The site on this 8-oxo-dGTP diphosphatase from Desulfonatronovibrio posed a mixed chemical problem. An antibody Fv had to cover aromatic and aliphatic side chains while accommodating the charges and backbone groups among them. All structures and binding effects here were computed, not measured.

Target: MEWIKVAAGIVVKESLVLIVKRPPGKTLAGFWEFPGGKAEPGESVENALKRELQEEISIKPVDFWLWTSIKKSYDHINAHVHFFIVNSFEGQVHSREKQELIWIHPADINEKDFLPADREILKKVVHIL

Starting design: VH: EVQLVESGGGLVQPGGSLRLSCAASGFNIEFYITHWVRQAPGKGLEWVAGINPLFDETYYADSVKGRFTISADTSKNTAYLQMNSLRAEDTAVYYCARHEIPSGPYFEYWGQGTLVTVSS VL: DIQMTQSPSSLSASVGDRVTITCRASQDVYNNLAWYQQKPGKAPKLLISWANKLQSGVPSRFSGSGSGTDFTLTISSLQPEDFATYYCQQYSEHPITFGQGTKVEIK

In silico complex, binder last:
């Protein structure tokens, strides 16, 4: 019925992207994903991206833009995921929510270890880096 | 080197059709978003349409939606703008433009433009 | 749609003058703003991206500032080759929109 706005960041550094591992206790724990999260009520997806990247991995995105968005329906939720490319950021990446973090070339990511809903995006990121 | 070459402009009557081509070289259009931007004589720039072949996504300005269709033939490395139901206000120089990914949708590369004149 | 409004629509200036052009967005576009220069019969040329990042090969007399809704292009010392029309462009959301242009003419 209603679409929940989600922001996800494809954070790029020197042809690598930053991916995070979903922590224990969450649904689909152990899968890798692009960092991000749900927008709060009244929050733009751009501000959600800024807030989530600060909260999860301690960076402030500086140059970023919306690359694509995908509407996906899951059991009990409808998500409209906005994928931003983040070209530059301030701060040093470190986990604030006990996630594993890695910088990796998209072609080196084992697709089966990546969040199933985001595998289509992952395949396409390979072509733009 | 990146190049964009537009063709297909000309004189057409109101209600007529034209197809513009944007031949690309120096890059593969499949992995970039290609745009059309037009400029009526003595007027400013107006974004018209964009295509992202990677996601099969097309975008249109409201002024052309339903009349214009943007497409790409990746085997020919060429984007197209099919313009139907043309009106006098569609008279403009039509530019093809591209931006870098992951940069942003600001246009570093432009073609030379092709003139479309819609007149009785 | 995000409306981009430039001021002034035109100006006359002499070589050596400091020129300031403003661009106002109808809603927050963050730093997603570019500036272009266009001369008659030519395609636009990108000057600045991300509100303040000078493109390679663009003279350092050009600078950009601002964020959110209010942006400025400054030419610190106008040169003969700078007489042209200048456009701002937002790329925060679709549709991409341009300002109406500012014509800089020789006095």
């Amino acid at each position: 019925m209603e679409w929940i706005k989600v922001a996800a960041g494809i954070v790029v550094k020197e042809s690598l992207v930053l991916i995070v591992k979903r922590p224990p206790g969450k649904t689909l724990a152990g899968f890798w994903e692009f960092p991000g999260g749900k927008a709060e009520p009244g929050e733009s997806v751009e501000n959600a991206l800024k807030r989530e990247l600060q909260e999860e991995i301690s960076i402030k995105p500086v140059d970023f833009w919306l690359w694509t968005s995908i509407k996906k329906s899951y059991d009990h939720i409808n998500a409209h995921v906005h994928f931003f490319i983040v070209n530059s950021f301030e701060g040093q990446v470190h986990s604030r929510e006990k996630q594993e973090l890695i910088w990796i070339h998209p072609a080196d990511i084992n697709e089966k270890d990546f969040l199933p809903a985001d595998r289509e995006i992952l395949k396409k990121v390979v072509h733009i880096l | 080197e990146v190049q964009l070459v537009e063709s297909g402009g000309g004189l057409v009557q109101p209600g007529g059709s034209l197809r513009l081509s944007c031949a690309a070289s120096g890059f593969n259009i499949e992995f970039y978003i290609t745009h059309w931007v037009r400029q009526a004589p003595g007027k400013g720039l107006e974004w018209v349409a964009g295509i992202n072949p990677l996601f099969d996504e097309t975008y249109y300005a409201d002024s052309v939606k339903g009349r214009f269709t943007i497409s790409a033939d990746t085997s020919k490395n060429t984007a197209y703008l099919q313009m139907n139901s043309l009106r006098a206000e569609d008279t403009a120089v039509y530019y093809c433009a591209r931006h870098e990914i992951p940069s942003g949708p600001y246009f570093e590369y432009w073609g030379q433009g092709t003139l479309v004149t819609v007149s009785s | 749609d995000i409306q981009m409004t430039q001021s002034p629509s035109s100006l006359s200036a002499s070589v050596g003058d400091r020129v300031t052009i403003t661009c106002r967005a109808s809603q927050d576009v963050y730093n997603n703003l570019a500036w272009y220069q266009q001369k008659p019969g030519k395609a636009p040329k990108l000057l600045i991206s991300w509100a303040n990042k000078l493109q390679s090969g663009v003279p350092s007399r050009f600078s950009g500032s601002g964020s959110g809704t209010d942006f400025t292009l400054t030419i610190s010392s106008l040169q003969p080759e700078d007489f042209a029309t200048y456009y701002c462009q937002q790329y925060s959301e679709h549709p991409i929109t341009f300002g109406q242009g500012t014509k800089v003419e020789i006095k």

Numbering runs sequentially along each chain. Binder residues are marked VH or VL, and unmarked residues are the target's. The baseline is the best design at the time of each trial.

## Trial 1: VH F55W and VH P102L

VH F55 in CDR-H2 lay against W67, T68, I121 and K124. VH P102 in CDR-H3 touched I85 and L129, and its backbone hydrogen-bonded to W65 and N87. The variant was predicted to bind about equally and was not kept. Tryptophan lost T68 and I121, while leucine gained I128 but gave up the W65 bond. Gains and losses may have cancelled.

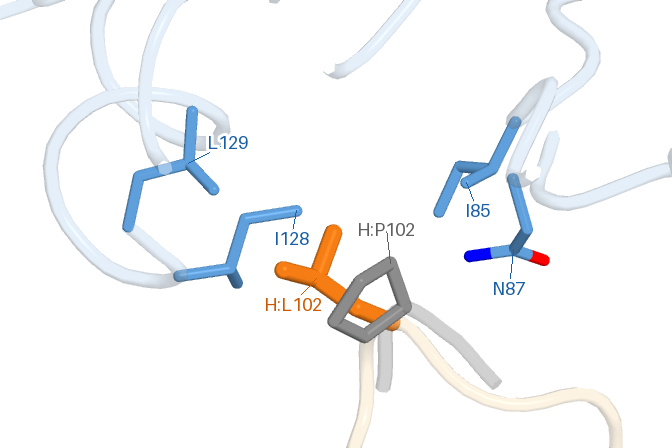
VH P102L with target I85, N87, I128 and L129; in close-ups, old side chains are gray, new ones orange and target residues blue. In every panel, a dashed line is a polar contact in that particular model; some don't hold up in repeat predictions, and the text doesn't count them.

## Trial 2: VH L54W and VL W50F

VH L54 touched W67 and K124, with a backbone bond to the latter. VL W50 in CDR-L2 covered D63, F64 and W65. The modelled complex bound less tightly than the baseline. The new tryptophan reached only H127, perhaps too bulky for the leucine's place, and phenylalanine lost W65.

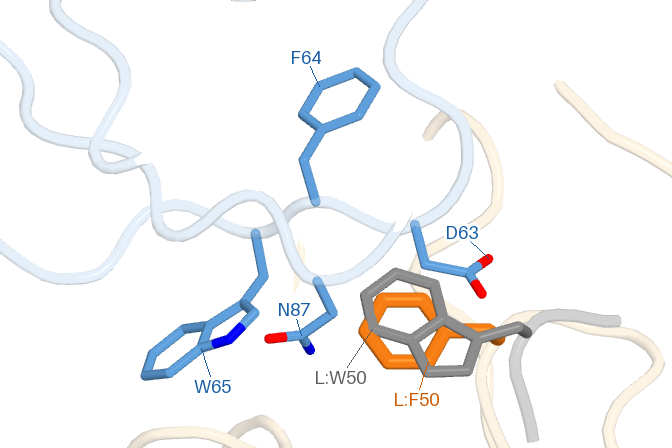
VL W50F with target D63, F64, W65 and N87.

## Trial 3: VH F55T and VL N31D

The swaps replaced the VH F55 ring on the W67 patch and VL N31, which hydrogen-bonded to D63 and the V62 backbone. The predicted interaction weakened. Threonine touched only T68, and aspartate lost both bonds while placing a negative charge near D63. Lost packing and repulsion were both plausible causes.

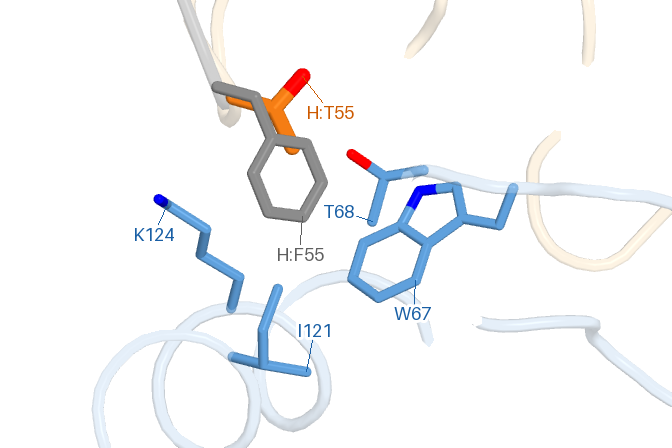
VH F55T with target W67, T68, I121 and K124.

## Trial 4: VH F55M and VL N31S

The same packing ring and hydrogen-bonding amide were replaced. This binder outperformed the baseline in the prediction, and both swaps were carried forward. Methionine retained W67, T68 and K124, while serine only grazed V62 and D63. VH I101 gained W67 and a backbone bond to W65, and VL Y30 reached F64. Smaller, uncharged side chains may have let neighbouring loops settle, although other contacts were lost.

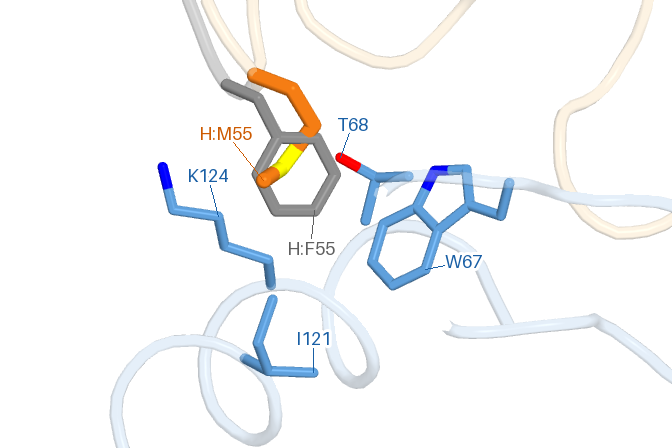
VH F55M with target W67, T68, I121 and K124.

## Trial 5: VH S103D and VL Y30F

VH S103 made a backbone bond to N87, and VL Y30 rested on E46 and F64. Computed affinity was essentially unchanged, so the baseline stayed. Aspartate lost the bond, while phenylalanine kept both contacts, suggesting that the tyrosine hydroxyl mattered little.

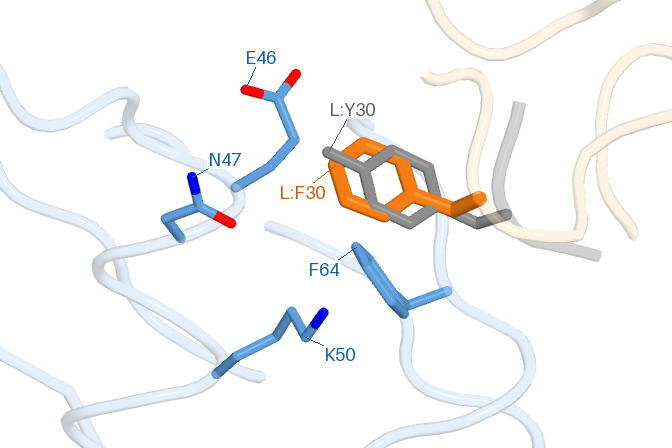
VL Y30F with target E46, N47, K50 and F64.

## Trial 6: VH N52Q and VH S103K

VH N52 only brushed W67, and VH S103 had its backbone bond to N87. The variant was predicted to bind better and became the baseline. Glutamine hydrogen-bonded to W67, probably helped by its extra methylene, and the lysine backbone bonded to W65 instead of N87. VL S31 also gained bonds to D63 and the V62 backbone. Neither swap could be credited alone.

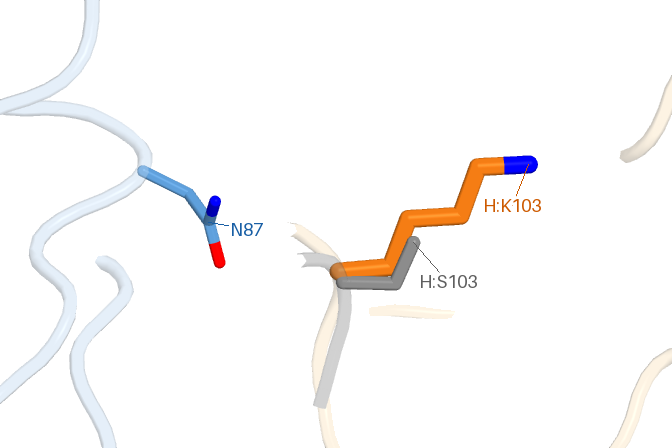
VH S103K with target N87.

## Trial 7: VL N52S and VL S92H

Neither original residue made steady contact with the target. The modelled complex bound about as tightly as the baseline, and neither swap was kept. Histidine reached E46 and serine stayed clear, while VH K103 lost its W65 bond. The added edge contact apparently brought no net benefit.

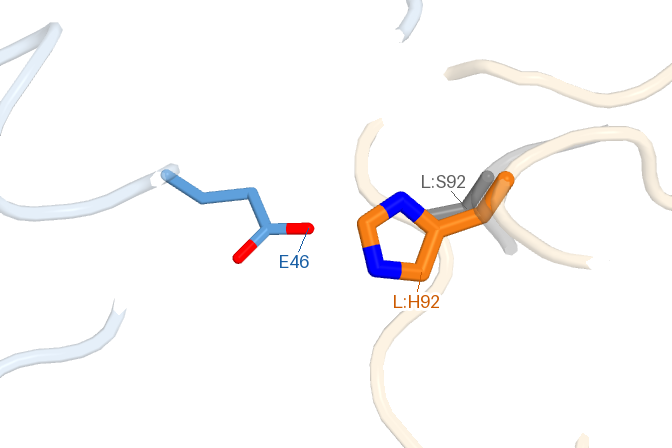
VL S92H with target E46.

## Trial 8: VH M55L and VH P102D

VH M55 touched W67, T68 and K124. VH P102 sat against I128 and L129, with a backbone bond to N87. With these swaps, the computed interaction weakened. Leucine preserved methionine's contacts, whereas aspartate kept only the backbone bond. A carboxylate beside two aliphatic residues was the likelier liability.

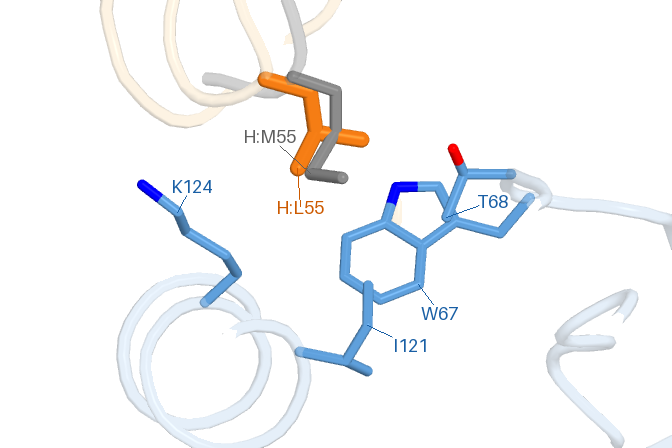
VH M55L with target W67, T68, I121 and K124.

## Trial 9: VH Y59Q and VL W50L

VH Y59 skimmed W67, while VL W50 spanned D63, F64, W65 and N87. The binder was predicted to underperform the baseline. Glutamine made no lasting contact, leucine touched only V62 and D63, and VH I101 lost W67 and its W65 bond. A branched side chain probably could not replace a flat ring over this strand.

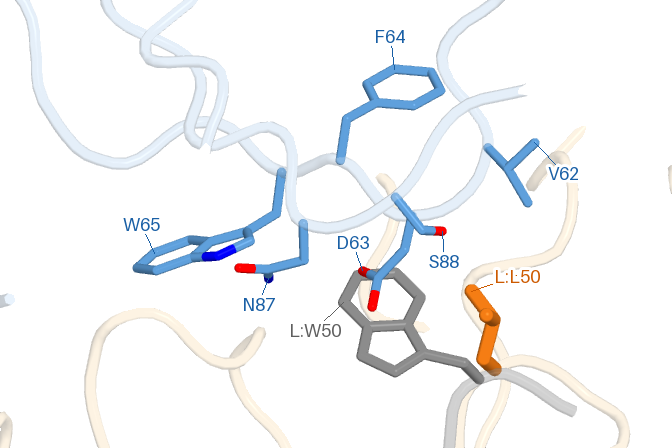
VL W50L with target V62, D63, F64, W65 and N87.

## Trial 10: VL N52S and VL Y91G

Neither VL N52 nor VL Y91 in CDR-L3 touched the target consistently. The variant showed a predicted gain in affinity, and both swaps joined the baseline. Neither new residue made steady contact either. VL K53 gained a hydrogen bond to N87, and VH K103 lost its bond to W65. These contacts did not explain the gain, though removing the tyrosine may have given nearby loops room.

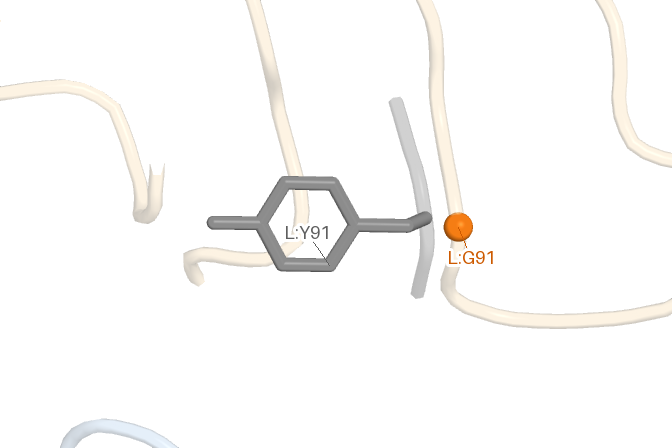
VL Y91G, with no target residue close enough to draw.

## Trial 11: VH I101S and VL N32S

VH I101 nestled among W65, W67, I85 and I128, with a backbone bond to W65. VL N32 bonded to the F64 backbone. The variant was predicted to bind worse. VL S32 preserved its bond, but VH S101 retained only packing against W65, pointing to lost hydrophobic bulk as the likely cost.

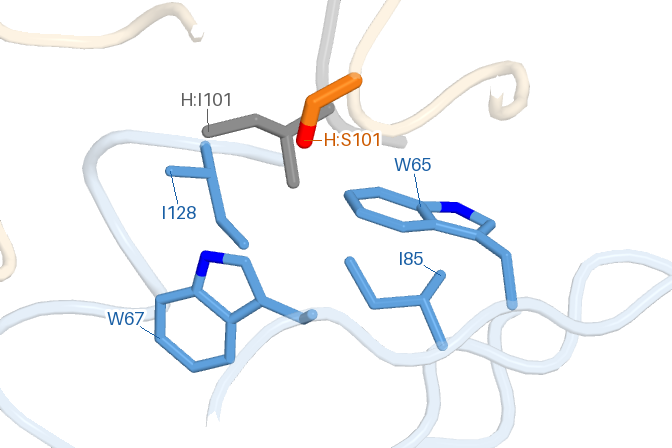
VH I101S with target W65, W67, I85 and I128.

## Trial 12: VL S31G and VL W50F

VL S31 bonded to D63 and the V62 backbone, and VL W50 covered D63, F64, W65 and N87. The modelled complex bound about as tightly as the baseline, which stayed. Glycine lost both bonds, so they seemed dispensable. Phenylalanine kept everything but W65, suggesting that a smaller ring could serve and that VH L54W may have been the larger problem in trial 2.

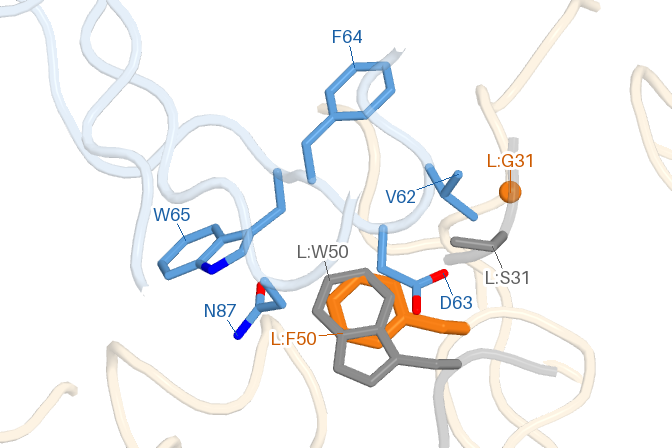
VL W50F and VL S31G with target V62, D63, F64, W65 and N87.

## Trial 13: VH F31H and VH I101M

VH F31 in CDR-H1 leaned on H127, and VH I101 contacted W65, W67, I85 and I128. The predicted interaction persisted much as before, and the swaps were dropped. Histidine still met H127, and methionine held W65 and I128. Unlike serine, methionine probably supplied enough nonpolar bulk, and new backbone bonds nearby may have offset its losses.

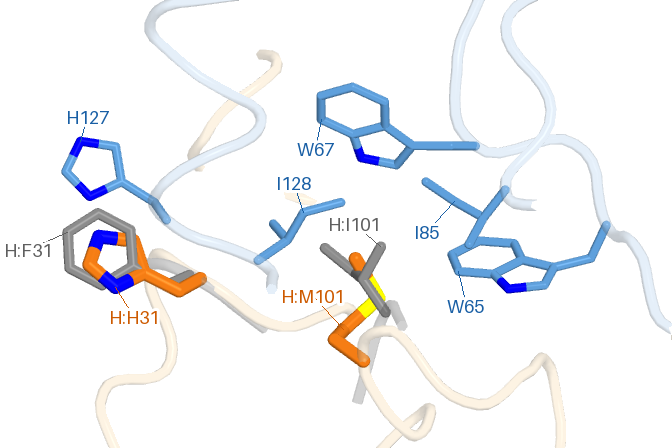
VH I101M and VH F31H with target W65, W67, I85, H127 and I128.

## Trial 14: VL Y30M and VL W50Q

VL Y30 touched E46 and F64, and VL W50 lay across D63, F64, W65 and N87. This binder underperformed the baseline in the prediction. Methionine kept only F64. Glutamine hydrogen-bonded to D63 but left the other three residues, and one polar bond probably could not replace that aromatic coverage.

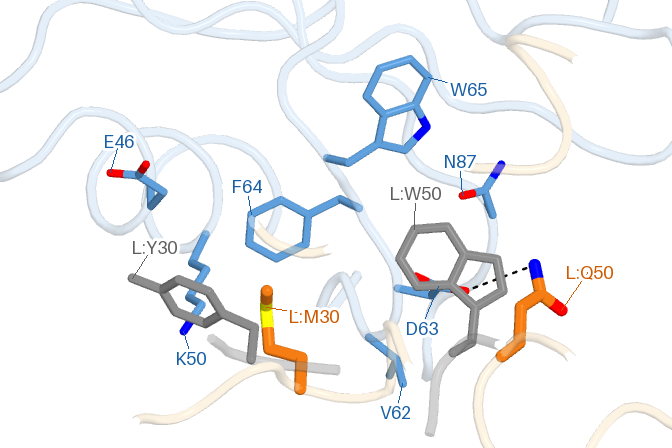
VL W50Q and VL Y30M with target E46, D63, F64, W65 and N87.

## The final design and the target's preferences

The best design came from trial 10 and carried VH N52Q, VH F55M, VL N31S, VL N52S and VL Y91G. It was predicted to bind far better than the start, with a confidently modelled interface.

Final design: VH: EVQLVESGGGLVQPGGSLRLSCAASGFNIEFYITHWVRQAPGKGLEWVAGIQPLMDETYYADSVKGRFTISADTSKNTAYLQMNSLRAEDTAVYYCARHEIPKGPYFEYWGQGTLVTVSS VL: DIQMTQSPSSLSASVGDRVTITCRASQDVYSNLAWYQQKPGKAPKLLISWASKLQSGVPSRFSGSGSGTDFTLTISSLQPEDFATYYCQQGSEHPITFGQGTKVEIK

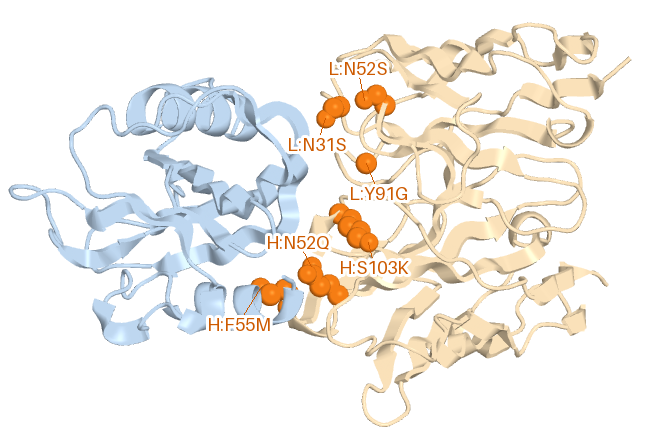
The final complex, with the target pale blue, the binder pale orange and side chains that differ from the start as orange spheres.

Every trial paired two swaps, so preferences at single positions remained inferences. The predictions favored nonpolar cover over W65, W67 and the nearby helix: isoleucine or methionine at VH 101, proline or leucine at VH 102, leucine at VH 54 and methionine at VH 55. They also favored an aromatic ring at VL 50, over D63 and F64. Around this core, the best model had VH Q52 bonded to W67, a small neutral residue at VL 31, a salt bridge from VL K53 to D63, and glycine at VL 91.

The predictions argued against aspartate at VL 31 or VH 102, small polar residues at VH 55 or VH 101, tryptophan at VH 54, and leucine or glutamine at VL 50.